# A nanobody on the aromatic face of a phytoplasma protein

At the very end of our target's chain sat a phenylalanine, a large greasy ring beside a run of strands that displayed several more. The target was a DUF2963 domain-containing protein from Candidatus Phytoplasma solani, and the binder was a nanobody. Every structure and binding change you will meet here was predicted by computation, and none was observed.

Our target sequence: MQKAKEYQTTYYQPDGTTVDYITEFDPSTRKIVKATIFQQDGTTVDSISDFDPSTGEPVKTTTYQDDGTTVDFISDFDPSTGELVKTTFYQSDGTIFDIINF

Our starting nanobody: QVQLVETGGGLVQAGGSLRLSCAASGNIDGILITGWFRQAPGKQRELVAAIAVDGKTAYADSVKGRFTISRDNTKGSVYLQMNSLKPEDTAVYYCAALVRDYGPITSRYWGRGTQVTVSS

Here is the predicted structure of the unmutated complex.
Amino acid sequence: MQKAKEYQTTYYQPDGTTVDYITEFDPSTRKIVKATIFQQDGTTVDSISDFDPSTGEPVKTTTYQDDGTTVDFISDFDPSTGELVKTTFYQSDGTIFDIINF
Amino acid sequence: QVQLVETGGGLVQAGGSLRLSCAASGNIDGILITGWFRQAPGKQRELVAAIAVDGKTAYADSVKGRFTISRDNTKGSVYLQMNSLKPEDTAVYYCAALVRDYGPITSRYWGRGTQVTVSS
Repeated sequence: MQKAKEYQTTYYQPDGTTVDYITEFDPSTRKIVKATIFQQDGTTVDSISDFDPSTGEPVKTTTYQDDGTTVDFISDFDPSTGELVKTTFYQSDGTIFDIINF
Repeated sequence: QVQLVETGGGLVQAGGSLRLSCAASGNIDGILITGWFRQAPGKQRELVAAIAVDGKTAYADSVKGRFTISRDNTKGSVYLQMNSLKPEDTAVYYCAALVRDYGPITSRYWGRGTQVTVSS
């Protein structure tokens, strides 16, 4: 199977040069598998979303603190429905702060 | 996209109360969770309280029993009632929302913040 020419697509902020987000695709199914959203600087990660490679539905979004590396909260989704199932909020030391279950 | 505007901040004496409001516009039907965060000078931004569209809430231990988050289901406006305020509650308070945007992507949006100052 020939690999797709483009495994990712880069989207830019209105200035046309600063990265806004990047989407990544499974080369065999061509479905979205990951989206990385950047902060205003275009280089520091704001969040990473993971998708089910067979359905393209969201599975998880990890949202980071301003440093782009410390987890702020994680939202889990039902890949069959796309609906939010749970959000886990974290303290800066990595311990769980609270959980909202849907 | 969603725009968030905070109001209600100000200067208050210890023991007093303030009510913050977060007005949302744009794709408000896509909002999944709205929360209040705060940042004091030299500290990391921290979650204060959050409320989901189904009404479930989460609170930081430091504010439990003193702060109440609520949501106007018809307008999607979110409120933070802050009672028994202490000087350590002094911070810029930010409204933030997790939103299901166009397509399958969820995004977090921030307001510009409102200052709360609690004097001893």

Residues were numbered sequentially along each chain, without an antibody scheme. At the outset, the binder's CDR1 lay against target Phe77, Leu84 and Phe89, while CDR2 covered the end of the chain around Phe102. CDR3 stretched from target Phe51 to the acidic pair Asp46 and Asp72. Each round made replacements in the best design so far, which I'll call the parent.

## Round 1

We began with p.Thr57Trp, which left the binder's predicted hold on the target about as it was. In CDR2, threonine had only grazed target Ile100, and tryptophan did no more. A big ring presumably gained little with so little to rest on, and we kept the parent.

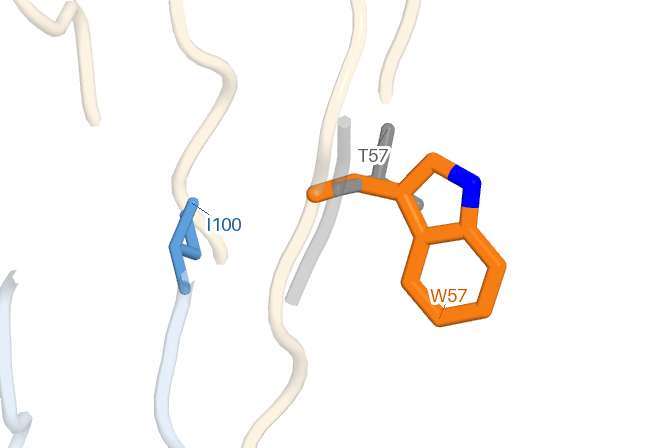
The p.Thr57Trp replacement beside target Ile100, with the old side chain in gray, the new one in orange and the target in blue. Dashes in these pictures mark polar contacts in a single prediction; the discussion ignores those that don't recur across predictions.

## Round 2

With p.Pro104Tyr, predicted binding weakened. Both side chains at this CDR3 position packed against target Phe51, but elsewhere binder Arg45 lost its salt bridge to target Asp66, and binder Ala50 left target Phe89. Accommodating the larger ring may have disturbed the fit, so proline stayed.

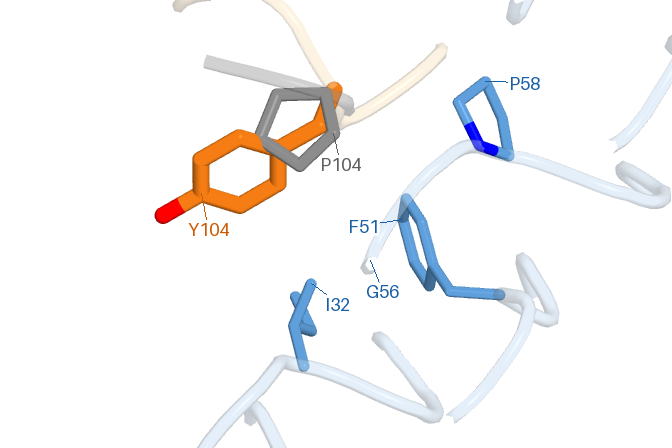
The p.Pro104Tyr replacement with target Ile32, Phe51, Gly56 and Pro58.

## Round 3

With p.Thr57Phe + p.Pro104Ile + p.Arg108Ser, computed affinity fell steeply. The model could not place this binder reliably, so there were no new contacts to read. In the parent, CDR3's Arg108 had formed salt bridges with target Asp46 and Asp72 and a hydrogen bond to the backbone of Tyr64. Serine lacked both the charge and the reach, making it a plausible but unproven culprit. We discarded the set.

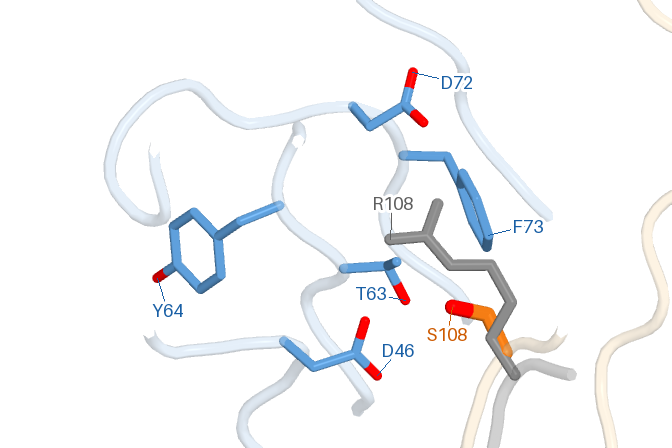
The p.Arg108Ser replacement with target Asp46, Thr63, Tyr64, Asp72 and Phe73.

## Round 4

For predicted binding, p.Asp54Phe + p.Pro104Met + p.Ser107Asp was severely detrimental. Again no trustworthy arrangement emerged. The original residues had lain against target Phe102, against Phe51 and just beside Ile37, respectively. A new charge near that greasy isoleucine could have been costly, but the effects could not be separated, and the parent stood.

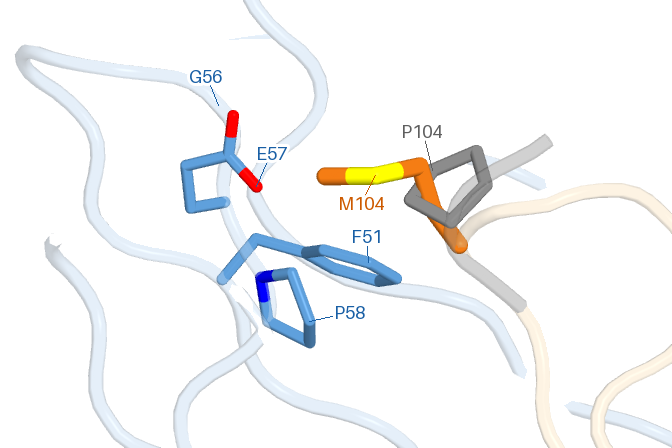
The p.Pro104Met replacement with target Phe51, Gly56, Glu57 and Pro58.

## Round 5

Then came p.Tyr59Pro, and predicted binding held roughly steady. At this CDR2 position, tyrosine and proline alike only brushed target Phe97 and Asp98. The tyrosine ring apparently contributed little to the interface, but with nothing to gain we left it in place.

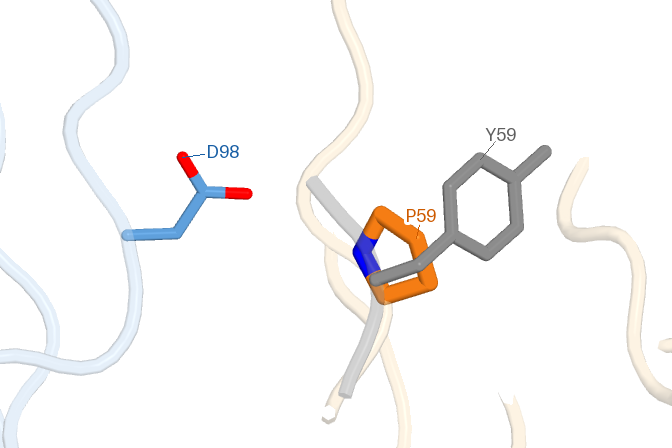
The p.Tyr59Pro replacement beside target Asp98.

## Round 6

Next, p.Val53Tyr tightened the binder's modelled hold. Valine, in CDR2, had made no consistent contact, whereas tyrosine packed against that terminal Phe102 of the target. Neighbouring binder Ala52 also met target Ile100, although framework contacts with target Ser92 and Phe97 went. The longer, aromatic side chain probably covered surface that valine could not reach, and this became the parent.

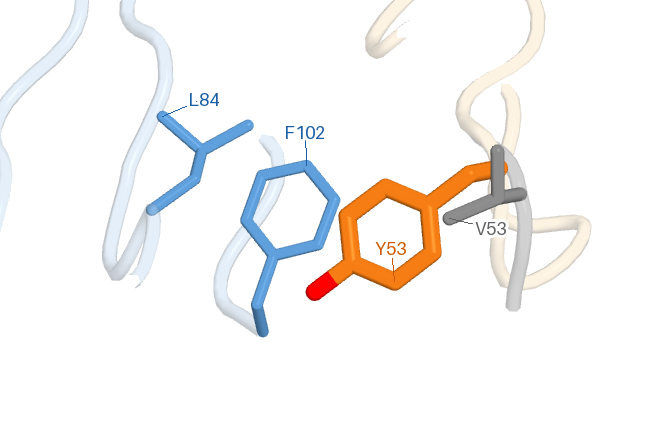
The p.Val53Tyr replacement with target Leu84 and Phe102.

## Round 7

With p.Thr106Tyr, predicted binding weakened sharply. In the parent, this CDR3 threonine sat loosely among target Ile37, Ser47, Ser49, Thr61 and Phe77. Tyrosine packed against target Pro58 and Phe77, while binder Ala52 lost target Ile100. Notice that new packing did not guarantee a gain. The ring may have been too large for this spot, and we dropped it.

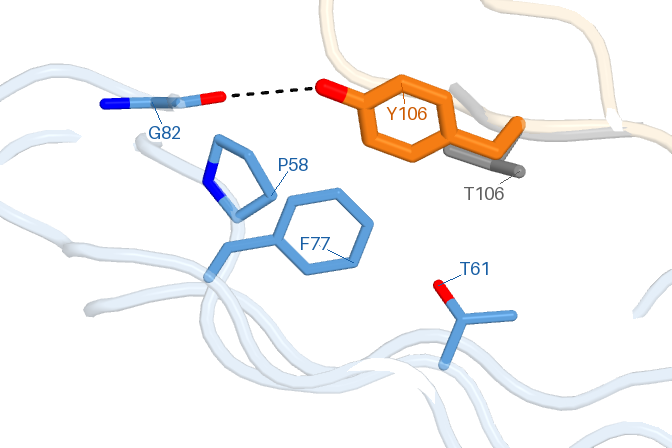
The p.Thr106Tyr replacement with target Pro58, Thr61, Phe77 and Gly82.

## Round 8

With p.Ile33Leu + p.Asp54Asn + p.Thr106Ile, computed affinity rose. In CDR1, isoleucine had rested on target Thr87, whereas leucine reached Phe73 and Phe89. Asparagine kept aspartate's contact with target Phe102, without the charge. At binder position 106, isoleucine turned light touches into packing on target Thr61 and Phe77, and binder Tyr53 additionally met target Leu84. Each replacement seemed to suit its largely nonpolar surroundings, but the credit was shared, and all three went forward.

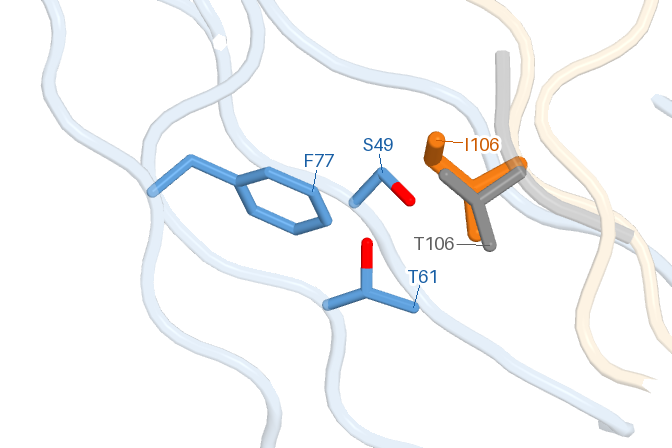
The p.Thr106Ile replacement with target Ser49, Thr61 and Phe77.

## Round 9

For modelled binding, p.Lys56Val was strongly detrimental. This CDR2 lysine had packed against target Ile100 while hydrogen-bonding to the backbone of Asn101. Valine kept the packing, but its side chain could not donate a hydrogen bond. Binder Leu33 also came off target Phe73, and framework packing on target Asp66 and Asp72 disappeared. The long, polar-tipped side chain seemed to help seat the binder, and it stayed.

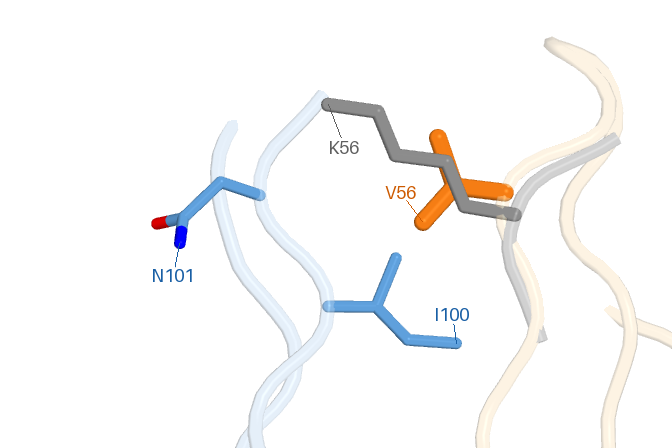
The p.Lys56Val replacement with target Ile100 and Asn101.

## Round 10

That brought us to p.Leu98Pro + p.Ile106Val, where predicted binding worsened greatly. Proline still touched target Phe73, as leucine had, but the shorter valine gave up isoleucine's packing on target Thr61 and Phe77. Binder Leu33 lost target Phe73 too. The cause could have been thinner packing, proline straining the base of CDR3, or both. We kept neither replacement.

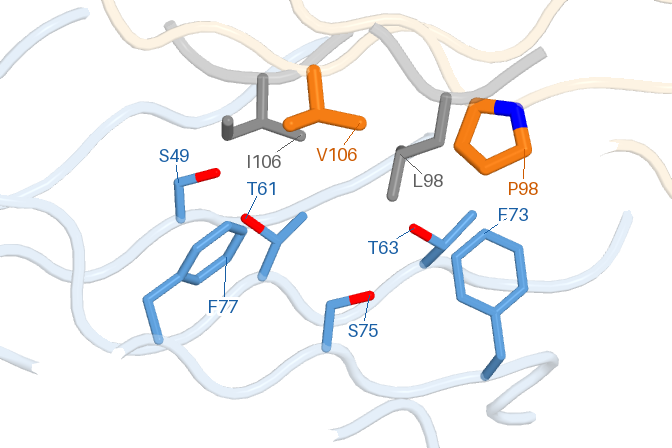
The p.Leu98Pro + p.Ile106Val replacements with target Thr61, Thr63, Phe73 and Phe77.

## Round 11

In CDR1, p.Leu32Phe loosened the predicted hold. Leucine had packed on target Phe77, but phenylalanine settled on Leu84 instead, and binder Tyr53 lost its own contact with that residue. The rings may have competed for one patch. A new hydrogen bond from binder Asn54 to the backbone of target Asn101 did not compensate, and leucine remained.

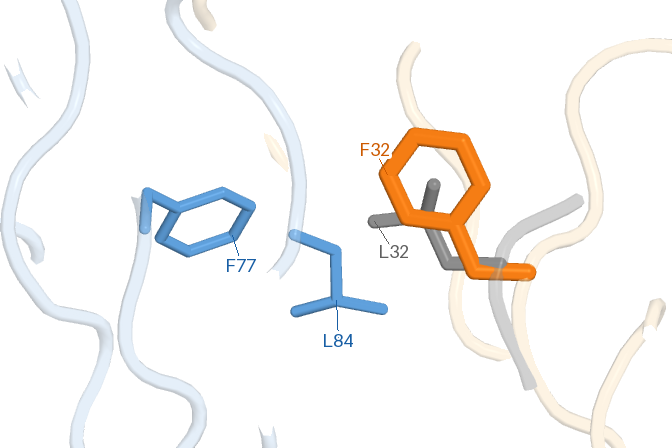
The p.Leu32Phe replacement with target Phe77 and Leu84.

## Round 12

With p.Pro104Leu + p.Ile106Pro + p.Arg108His, computed binding weakened drastically. The binder shifted on the target. Leucine scarcely reached target Phe51, where proline had packed, while the new Pro106 kept isoleucine's partners and added target Phe51 and Pro58. Histidine, shorter and mostly uncharged, lost arginine's salt bridges to target Asp46 and Asp72 and its bond to the Tyr64 backbone. That echoed round 3, again without isolating the arginine, and the parent stood.

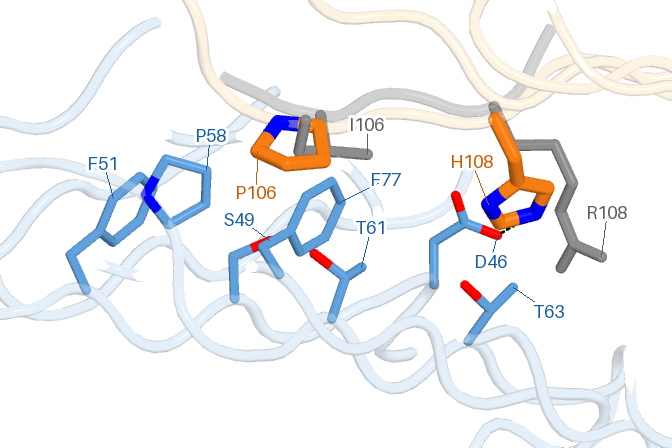
The p.Ile106Pro + p.Arg108His replacements with target Asp46, Phe51, Pro58, Thr61, Thr63 and Phe77.

## Round 13

With p.Leu33Val, predicted affinity fell a long way. Leucine had spanned target Phe73 and Phe89, but valine reached only Phe89. Binder Tyr59 also lost its backbone hydrogen bond to target Asp98. Being greasy was apparently not enough here, since length and branching seemed to matter as well. We kept leucine.

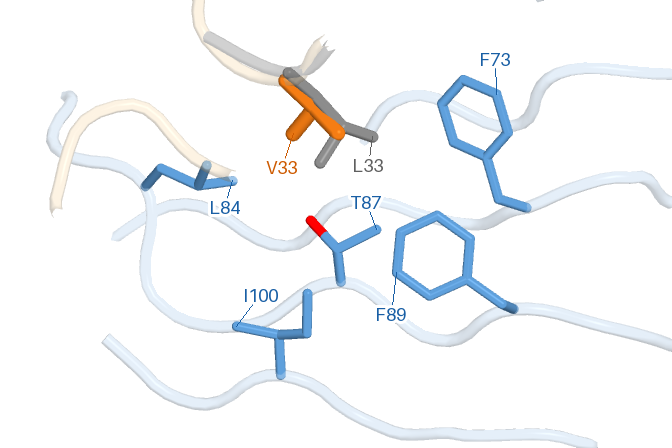
The p.Leu33Val replacement with target Phe73, Leu84, Thr87, Phe89 and Ile100.

## Round 14

For computed binding, p.Leu33Glu + p.Ile106Val was highly detrimental. Glutamate hydrogen-bonded to target Thr87 and still touched Phe89, but let go of Phe73. Valine retained target Phe77 and lost Thr61. One could suspect the cost of burying a charge among aromatic rings, though valine had also appeared in round 10, so the blame was uncertain. Both were discarded.

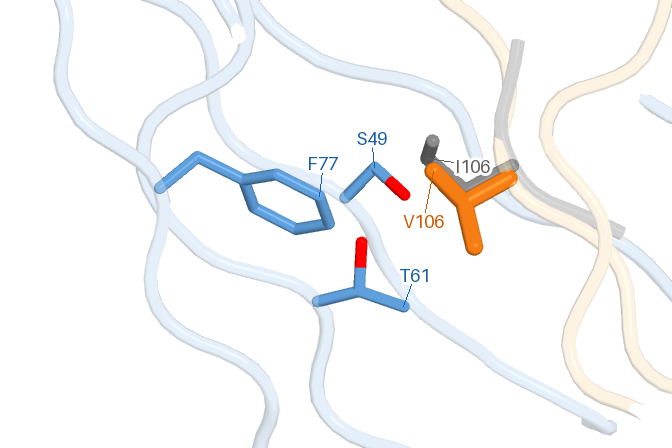
The p.Ile106Val replacement with target Ser49, Thr61 and Phe77.

## Round 15

We then reached p.Leu32Pro + p.Tyr59Asn + p.Leu98Tyr, and predicted binding worsened markedly. Asparagine preserved the backbone hydrogen bond to target Asp98, and the new tyrosine packed on target Phe73 as leucine had. Proline, however, abandoned target Phe77 and only skimmed Leu84 and Phe102. That loss resembled round 11, though the other replacements may have contributed, and the parent was retained.

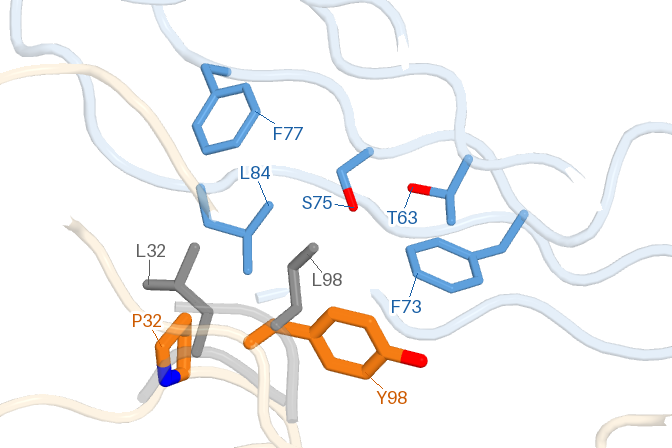
The p.Leu32Pro + p.Leu98Tyr replacements with target Thr63, Phe73, Phe77 and Leu84.

## Round 16

Together, p.Leu98Gln + p.Ile106Leu left the modelled hold essentially unchanged. Glutamine stayed against target Phe73 and added a hydrogen bond to Thr63. The new leucine covered target Thr61 and Phe77, just as isoleucine had. Similar sizes presumably preserved the fit, but the extra bond brought no evident net gain, so neither went forward.

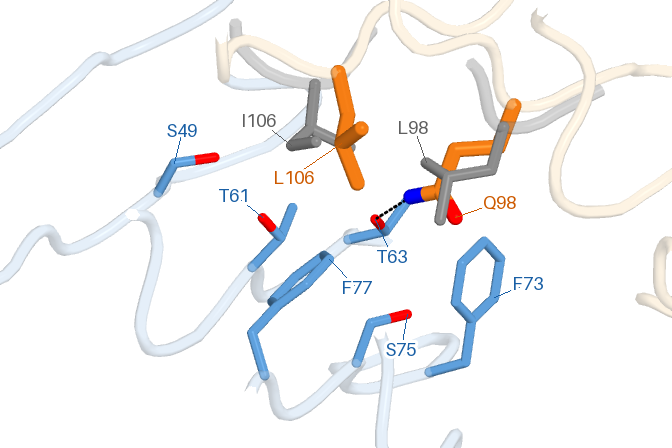
The p.Leu98Gln + p.Ile106Leu replacements with target Thr61, Thr63, Phe73 and Phe77.

## Round 17

With p.Pro104Ser, predicted binding improved. Proline had packed on target Ile32 and Phe51, whereas serine merely brushed Phe51, Glu57 and Pro58, so the contacts did not explain the gain. Perhaps a small, polar residue let CDR3 relax, which would fit the poor showing of bulkier residues here. This became the parent.

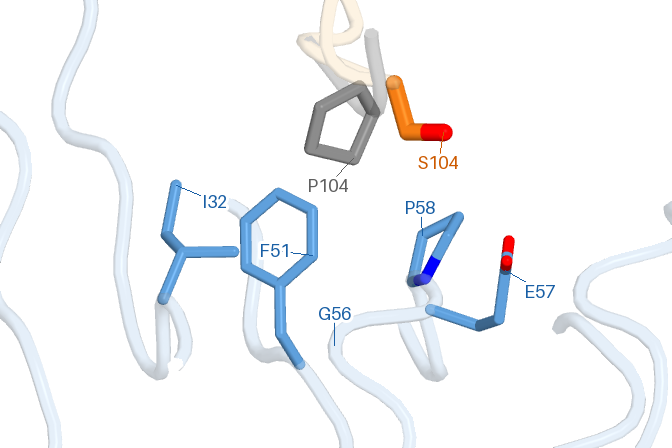
The p.Pro104Ser replacement with target Ile32, Phe51, Gly56, Glu57 and Pro58.

## Round 18

With p.Ala52Gly + p.Ser107Phe, computed affinity rose. Glycine surrendered most of alanine's packing on target Ile100 and Phe102. Phenylalanine packed against target Tyr21 and Ile37, where serine had only grazed the isoleucine. Binder Ser104 now hydrogen-bonded to target Glu57, and binder Asn54 to the backbone of target Asn101. Covering a hydrophobic patch with a ring was an appealing explanation, but glycine might have helped CDR2 settle, and both were carried forward.

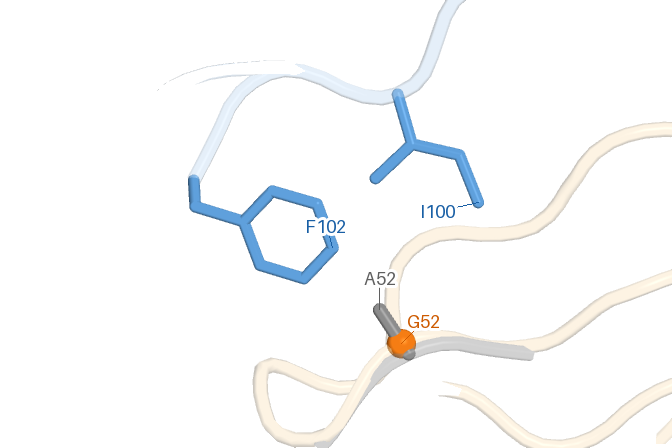
The p.Ala52Gly replacement with target Ile100 and Phe102.

## Where we arrived

Round 18 gave the best design overall, with a confidently modelled interface and predicted binding far better than at the start. It carried p.Ile33Leu + p.Ala52Gly + p.Val53Tyr + p.Asp54Asn + p.Pro104Ser + p.Thr106Ile + p.Ser107Phe.

Our final nanobody: QVQLVETGGGLVQAGGSLRLSCAASGNIDGILLTGWFRQAPGKQRELVAAIGYNGKTAYADSVKGRFTISRDNTKGSVYLQMNSLKPEDTAVYYCAALVRDYGSIIFRYWGRGTQVTVSS

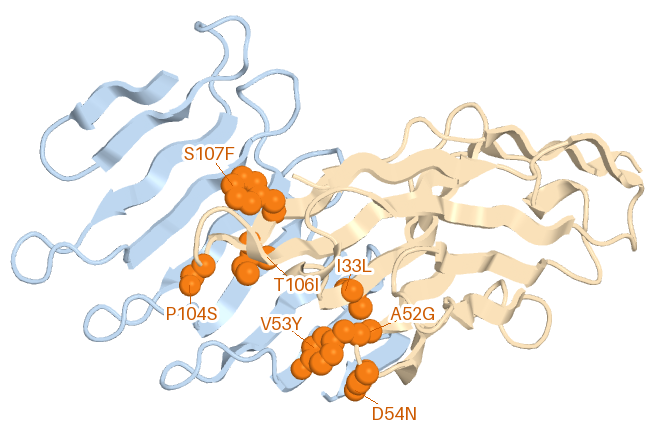
The whole final complex, with the target in pale blue, the binder in pale orange and side chains that differ from the start as orange spheres.

So what did this target want? The predictions favored well-fitted hydrophobic side chains over its aromatic face. Binder Leu32 rested on target Phe77, Leu33 spanned target Phe73 and Phe89, and isoleucine or leucine at 106 covered target Thr61 and Phe77. Rings suited the margins, with binder Tyr53 on target Leu84 and Phe102 and, tested only in combination, binder Phe107 on target Tyr21 and Ile37.

Around that core, the predictions favored polar partners: binder Lys56 for the backbone of target Asn101, a small serine at 104 near target Glu57, and probably Arg108 for target Asp46 and Asp72. They disfavored valine at binder positions 33 and 56, phenylalanine at 32, and tyrosine at 104 or 106. Less certainly, they also argued against a charge at 33, valine at 106, and proline at 32, 98 or 106.